Interviewer: Which surface does this minibinder cover?

Designer: It lies across strands and adjoining loops of a gamma carbonic anhydrase family protein, where hydrophobic side chains mix with histidines and other polar groups. Every structure and outcome here comes from computational prediction, with no assay behind it.

Interviewer: The target sequence is: MAPNATVVGAVSMGKDSSLWYQAVARGDHDSITIGEGSNIQDGCILHADAGFPVVIGDHVTVGHAAIIHGCEIGDGALIGMGSIVLNGAKIGKNAIIGAGALVTQGTVIPDGMLAVGSPAKVRREVTAEEIKQNHEDALDYIETAREQFGD

The 69-residue binder starts as: SNLFEELLSMSDEELREFLEEKFQKALEALKEEGDYERYEEFKKNMEYDINNIIESRNRVRELREAARQ

Co-folded model of the target and the binder:
Amino acid sequence: MAPNATVVGAVSMGKDSSLWYQAVARGDHDSITIGEGSNIQDGCILHADAGFPVVIGDHVTVGHAAIIHGCEIGDGALIGMGSIVLNGAKIGKNAIIGAGALVTQGTVIPDGMLAVGSPAKVRREVTAEEIKQNHEDALDYIETAREQFGD
Amino acid sequence: SNLFEELLSMSDEELREFLEEKFQKALEALKEEGDYERYEEFKKNMEYDINNIIESRNRVRELREAARQ
């Protein structure tokens, strides 16, 4: 975890997960779970509200400056930089949320779908190539975090 | 990214205006689509969500400023 990342309250981090520079995880009203091998990039804000825990699966990439409120994010998903995901949203396994998208409260983005815009809308299926690349990128972040933070 | 730096550099008022514009567009889209259940829930929580984001951004800004010292 980066030296200037902030963790408050009930936050659990799985093996090889990482919080990067200036990321903030606030589990002060409910829990935050970050799965194995997931990376929470620079400046991300994670906040769990009462009744809305943050549950991030394994090998998820949460892009730079994303804002994640109490939602569920499935394994292998990519949350694009600068996007906002609000309470009760459910992001499926291997889904991609486009950069700057707003996933409104309670929205379900199905497994393997690309959603973009404000409000986020499904545009197409994520390709097998994209899923493979996102997984490889998540693995690269594990190695980079070990080099930078000594994991 | 430029978005991260933009968020850090905004005043509370500027950030609120940015978020309000983005959220209001989404609110109107939900209404136009006839998704009134989501419209009402989003509208109900909108001010709370915006304030929460601003508070957290301010915490990030404080931590980054201290690190630069």

Each mutant is compared with the parent sequence, the best design so far. What does phenylalanine 4 to leucine do in helix 1?

Designer: The starting binder has no reliable placement, so Phe4 has no assignable contacts. The modelled interface is essentially unchanged, the placement remains uncertain, and the mutation is dropped.

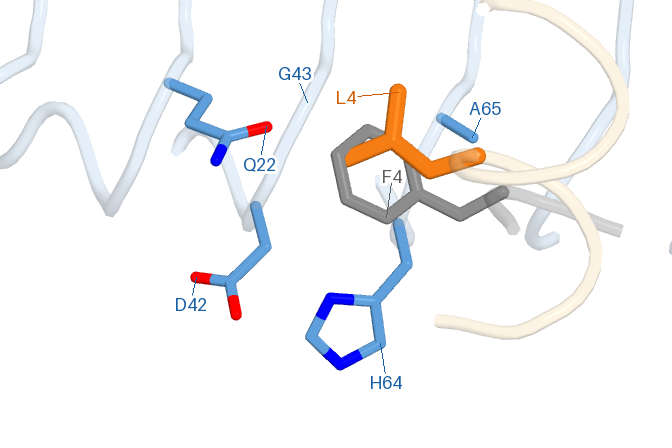
Phenylalanine 4 to leucine, with the old side chain gray, the new one orange, and target Gln22, Asp42, Gly43, His64 and Ala65 blue. Each close-up shows one of several predicted models, with close polar atoms joined by dashes; only those that persist from model to model count as bonds in the text.

Interviewer: And serine 56 to aspartate, in helix 3?

Designer: Ser56 likewise has no dependable partners. The modelled interface improves, and this becomes the parent sequence. Asp56 rests against target Ile45 and His47 and hydrogen-bonds to His47 and His69. A carboxylate probably suits these histidines, helping to settle the binder in one position.

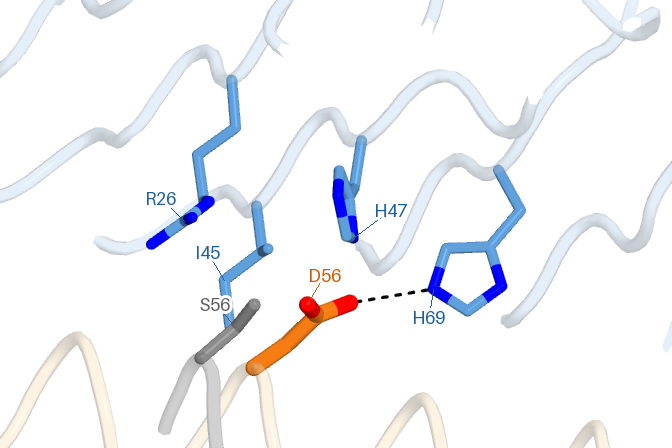
Serine 56 to aspartate, with target Arg26, Ile45, His47 and His69.

Interviewer: What about leucine 30 to tyrosine with arginine 38 to leucine?

Designer: Leu30, in helix 2, has no consistent contact, while Arg38, in helix 3, hydrogen-bonds to target Thr104, Thr107 and the Gln105 backbone. The pair improves the modelled interface and is kept. Tyr30 hydrogen-bonds to target Thr104 and lies against Pro119, whereas Leu38 finds no lasting partner. Binder Lys22 gains target Ile84, though binder Tyr48 and Asp49 lose contacts. Tyrosine's reach may outweigh the losses, but neither mutation is tested alone.

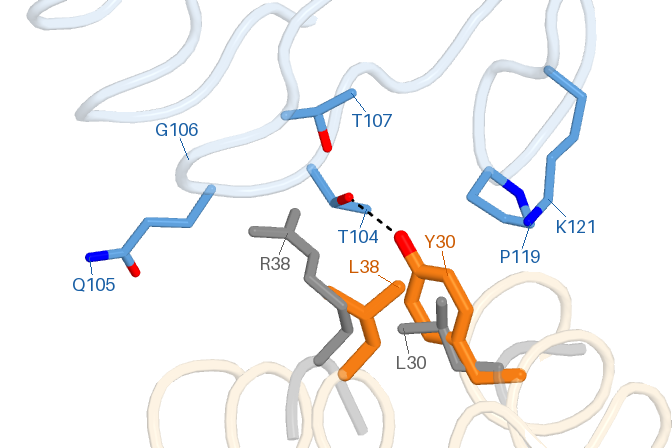
Leucine 30 to tyrosine and arginine 38 to leucine, with target Thr104, Gln105, Thr107 and Pro119.

Interviewer: How does lysine 22 to leucine fare with isoleucine 53 to methionine?

Designer: Lys22, in helix 2, lies along target Ile84 and Leu102, hydrogen-bonds to the Gly100 backbone, and bonds through its own backbone to Ser118. Ile53, in helix 3, sits against target Ile67 and Ile84. The modelled interface deteriorates sharply, and both are dropped. The binder can no longer be placed reliably, perhaps because both mutations disturb the same hydrophobic patch.

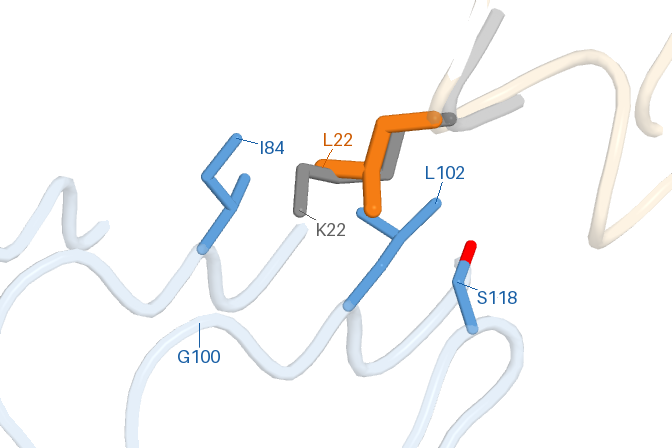
Lysine 22 to leucine, with target Ile84, Gly100, Leu102 and Ser118.

Interviewer: And glutamate 5 to asparagine with lysine 22 to leucine?

Designer: Glu5, in helix 1, grazes target Gln22, and Lys22 has the contacts just described. The modelled interface deteriorates, so the parent sequence stays. Asn5 has no regular partner, and Leu22 only brushes target Ile84 and Ser118. Binder Ile53 also loses target Ile84, suggesting a loosened patch.

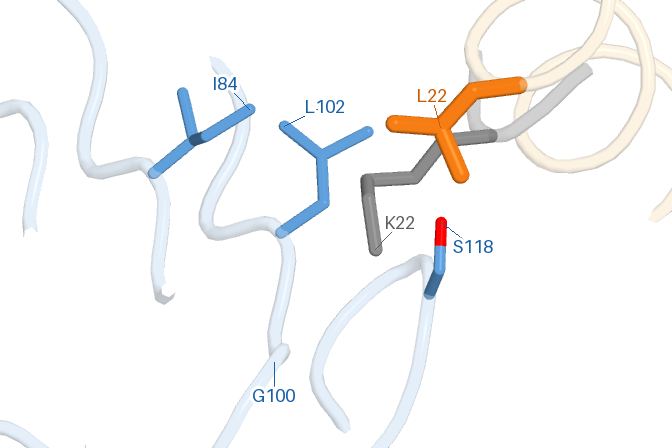
Lysine 22 to leucine, shown beside target Ile84, Gly100, Leu102 and Ser118.

Interviewer: Suppose lysine 22 to leucine comes with lysine 25 to tyrosine?

Designer: Lys25, a turn beyond Lys22 and its patch, skims target Ser118 and Pro119. Here the modelled interface deteriorates greatly, and neither is kept. Leu22 retains only target Ser118, which Tyr25 hardly reaches. A new hydrogen bond from binder Arg64 to target Gln22 apparently cannot compensate.

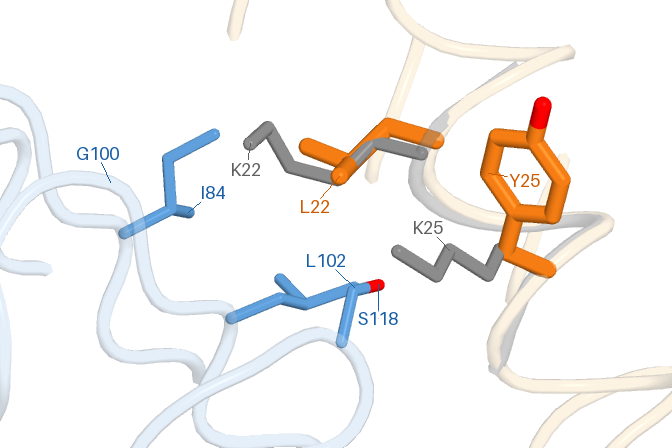
Lysine 22 to leucine and lysine 25 to tyrosine, with target Ile84, Gly100, Leu102 and Ser118.

Interviewer: What does lysine 22 to leucine do alone?

Designer: Lys22 again starts out touching target Ile84, Gly100, Leu102 and Ser118. The modelled interface deteriorates, and lysine stays. Leu22 preserves just the backbone hydrogen bond to target Ser118. In this parent sequence, the shorter, branched side chain seems unable to replace lysine's long stem and polar tip.

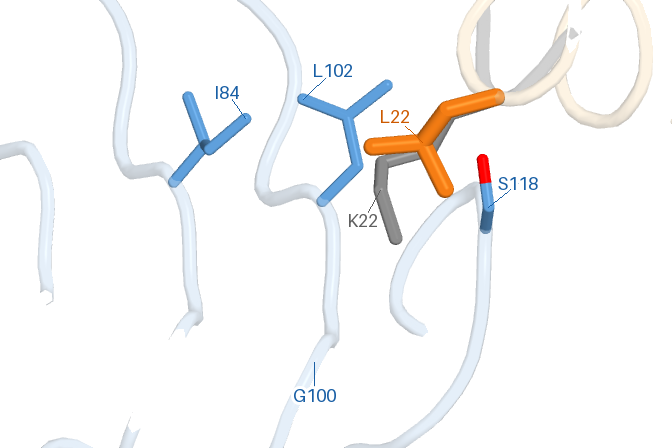
Lysine 22 to leucine, among target Ile84, Gly100, Leu102 and Ser118.

Interviewer: And arginine 64 to tyrosine, in helix 3?

Designer: Arg64 leans on target Gln22. The modelled interface holds level, so the mutation is left out. Tyr64 meets the same residue, suggesting that either side chain can cover it.

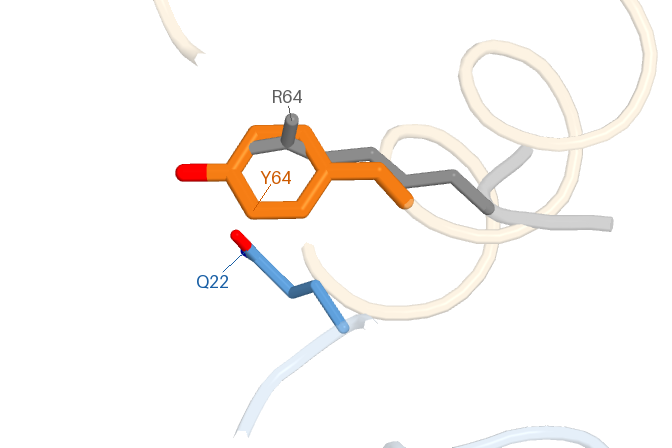
Arginine 64 to tyrosine, with target Gln22.

Interviewer: What about isoleucine 53 to methionine alone?

Designer: Ile53 nestles against target Ile67 and Ile84. The modelled interface deteriorates severely, and isoleucine is retained. The mutant has no trustworthy placement. Both residues are hydrophobic, so shape probably matters, with compact, branched isoleucine fitting where longer, flexible methionine does not.

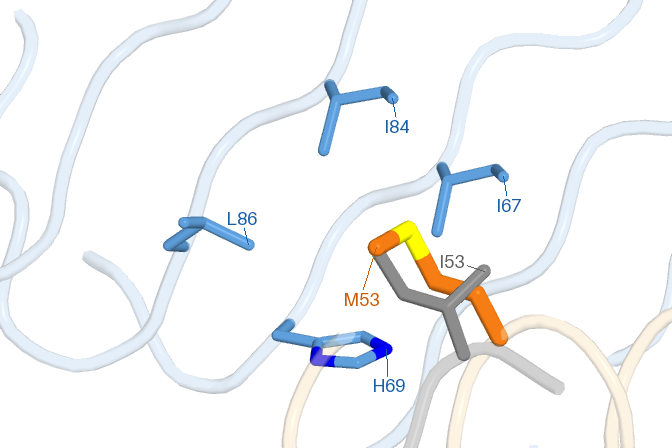
Isoleucine 53 to methionine, with target Ile67, His69, Ile84 and Leu86.

Interviewer: How about phenylalanine 4 to leucine, lysine 22 to leucine and glutamate 37 to lysine?

Designer: Phe4 now touches target Gln22 and Gly43, Lys22 holds its usual patch, and Glu37, in helix 3, has no stable contact. The modelled interface deteriorates markedly, and all are discarded. Leu4 keeps only target Gly43, Leu22 grazes target Ile84 and Ser118, and Lys37 stays unengaged. Binder Ile53 loses target Ile84, so thinner packing is a plausible cause.

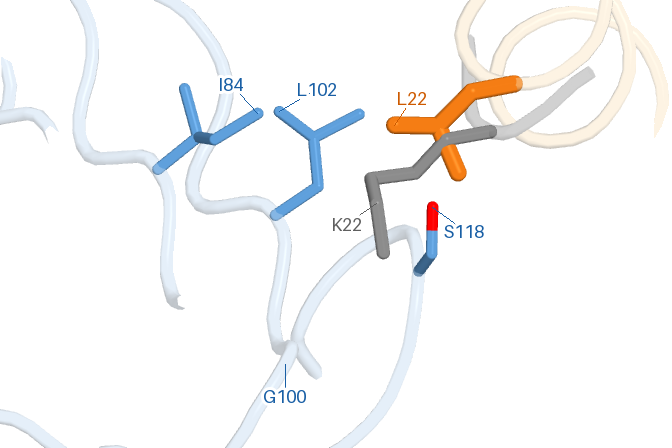
Lysine 22 to leucine, viewed with target Ile84, Gly100, Leu102 and Ser118.

Interviewer: And aspartate 56 to alanine?

Designer: Asp56 now forms a salt bridge with target Arg26, alongside its contacts with Ile45, His47 and His69. The modelled interface deteriorates steeply, so aspartate stays. The binder's position becomes uncertain, as with serine here, which suggests that the carboxylate is an anchor.

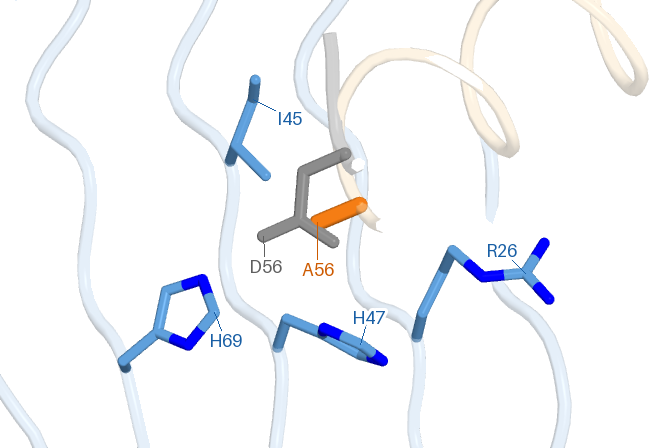
Aspartate 56 to alanine, with target Arg26, Ile45, His47 and His69.

Interviewer: What happens with arginine 59 to isoleucine?

Designer: Arg59, in helix 3, presses against target Arg26, bringing two positive charges together. The modelled interface improves, and the mutation carries forward. Ile59 still contacts that arginine, probably preserving the packing while removing the repulsion.

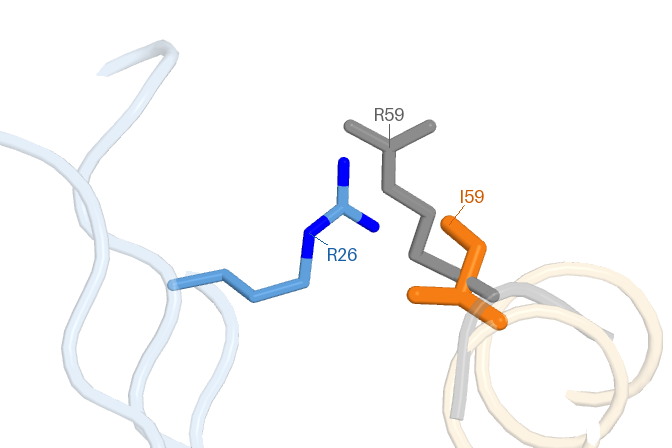
Arginine 59 to isoleucine, with target Arg26.

Interviewer: And leucine 38 to glutamine with phenylalanine 42 to leucine?

Designer: Both are in helix 3, where Leu38 has no persistent partner and Phe42 covers target Leu102 and Thr104. Together they improve the modelled interface and join the parent sequence. Gln38 brushes target Thr104 and Gln105, while Leu42 keeps only Thr104. Glutamine may suit that polar edge, but the contacts do not clearly explain the gain.

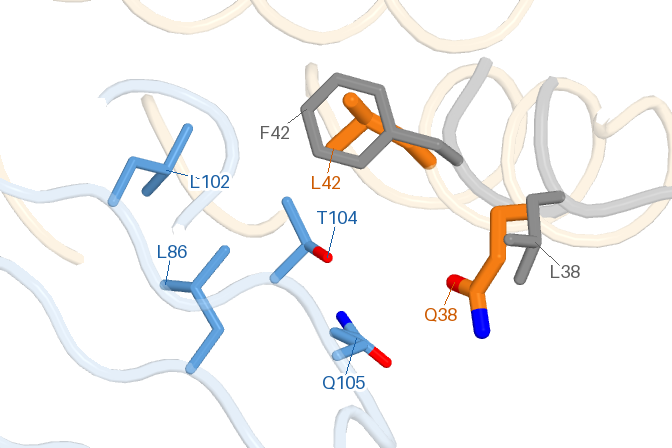
Leucine 38 to glutamine and phenylalanine 42 to leucine, with target Leu86, Leu102, Thr104 and Gln105.

Interviewer: What about phenylalanine 4 to leucine, lysine 22 to leucine and arginine 64 to tyrosine?

Designer: Phe4 touches target Gln22 and Gly43, Arg64 shares that glutamine, and Lys22 still spans target Ile84, Gly100, Leu102 and Ser118. The modelled interface improves greatly, and all three are kept. Leu4 fits against target Asp42, Gly43 and Ala65. Leu22 meets target Leu102 and Ser118, keeping its backbone hydrogen bond, and Tyr64 covers target Gln22.

Elsewhere, binder Leu3, Lys25 and Leu63 gain packing with target Met81, Ser118 and Gln22 respectively, while Asp56 loses its bond to target His69. The binder may be settling differently. None of these mutations helps alone in earlier parent sequences, so the combination, the intervening changes or both could be responsible.

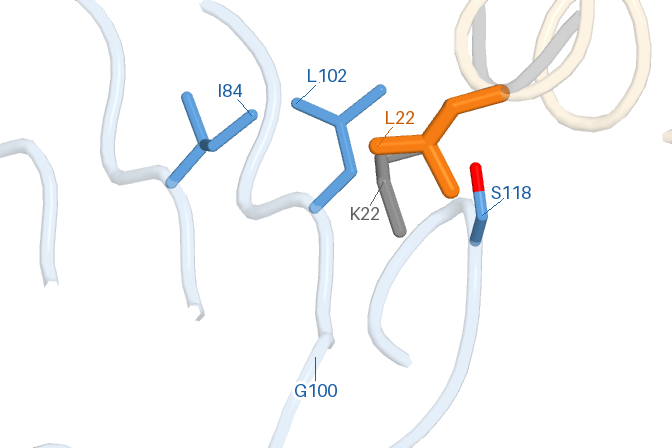
Lysine 22 to leucine, alongside target Ile84, Gly100, Leu102 and Ser118.

Interviewer: And leucine 15 to tyrosine with lysine 25 to glutamine, in helix 2?

Designer: Leu15 has no regular contact, and Lys25 rests on target Ser118. The modelled interface is about the same, so neither is adopted. Tyr15 skims target Ile67, and Gln25 hydrogen-bonds to the target's Ser118 backbone, perhaps merely replacing a bond to water.

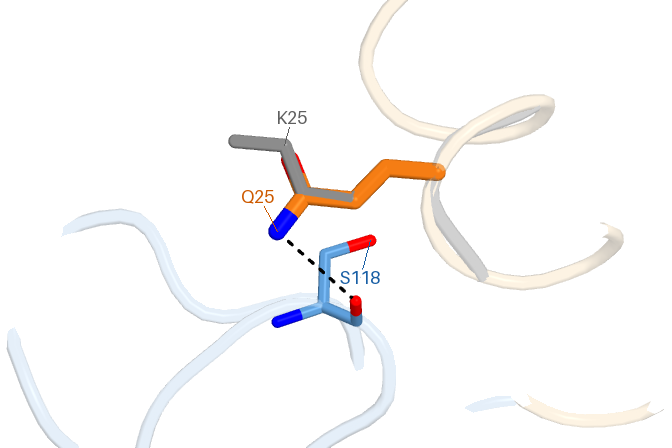
Lysine 25 to glutamine, with target Ser118.

Interviewer: How does asparagine 52 to glutamine fare?

Designer: Asn52, in helix 3, just reaches target Asp49 and His69. The modelled interface shows no clear change, and asparagine stays. The longer Gln52 contacts target His47 and His69 and hydrogen-bonds to target Asp49, while binder Glu55 gains a salt bridge with target Arg26. These added contacts leave the flat outcome unexplained.

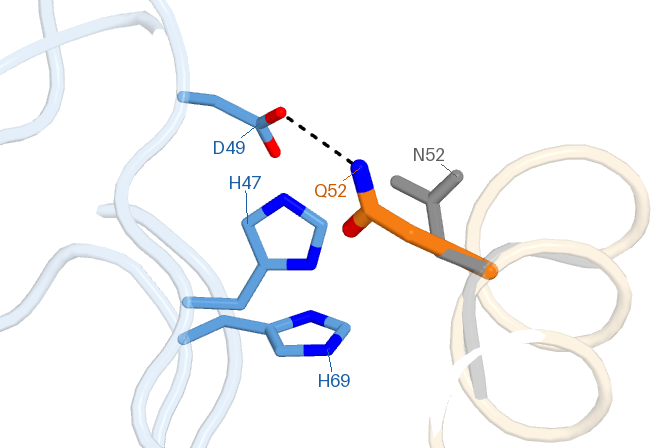
Asparagine 52 to glutamine, with target His47, Asp49 and His69.

Interviewer: What of glutamate 41 to isoleucine, lysine 43 to phenylalanine and asparagine 52 to glutamine?

Designer: Along helix 3, Glu41 hydrogen-bonds to target Gln105, Lys43 has no fixed partner, and Asn52 grazes target Asp49 and His69. The modelled interface deteriorates, and the mutant is set aside. Ile41 touches target Gln105 without the bond, Phe43 remains unengaged, and Gln52 only brushes target His47 and His69. The lost hydrogen bond may matter, though its effect is not isolated.

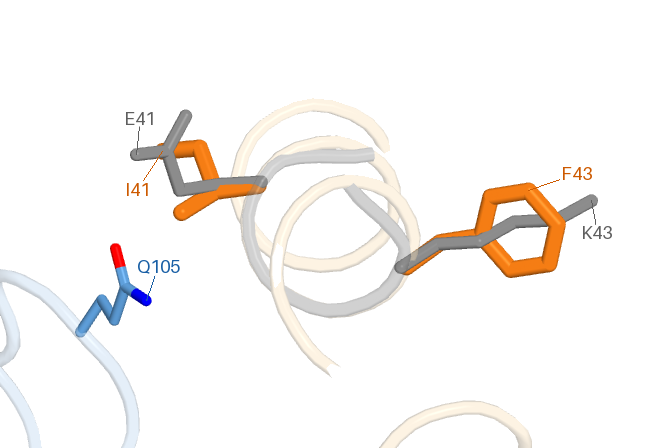
Glutamate 41 to isoleucine and lysine 43 to phenylalanine, with target Gln105.

Interviewer: And lysine 25 to glutamine alone?

Designer: Lys25 lies against target Ser118. The modelled interface stays level, and lysine remains. Gln25 makes the same contact, suggesting that charge matters little here.

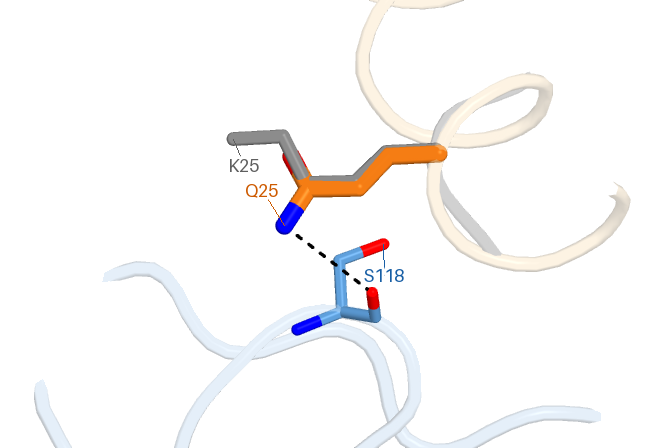
Lysine 25 to glutamine, beside target Ser118.

Interviewer: Which design comes out best overall?

Designer: The one carrying Leu4, Leu22, Tyr30, Gln38, Leu42, Asp56, Ile59 and Tyr64. Its modelled interface is confidently placed and greatly improved over the start. Its sequence is: SNLLEELLSMSDEELREFLEELFQKALEAYKEEGDYEQYEELKKNMEYDINNIIEDRNIVRELYEAARQ

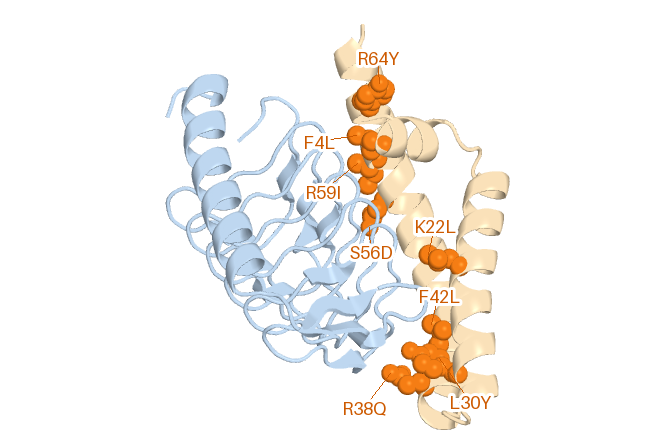
The final complex, with the target pale blue, the binder pale orange, and side chains that differ from the start as orange spheres.

Interviewer: So what does this target want from a binder?

Designer: The predictions favor a carboxylate at binder position 56, facing target Arg26 and His47, and branched isoleucine at 53, against target Ile67 and Ile84. They prefer an uncharged, hydrophobic residue at 59. With less certainty, they favor tyrosine at 30, by target Thr104 and Pro119, and a hydrogen-bonding side chain at 41 for target Gln105. Binder Leu4, Leu22 and Tyr64 are favored only as a set, in a sequence already carrying Gln38, Leu42 and Ile59.

The predictions argue against serine or alanine at 56, methionine at 53, arginine at 59 beside target Arg26, and leucine at 22 without its accompanying changes.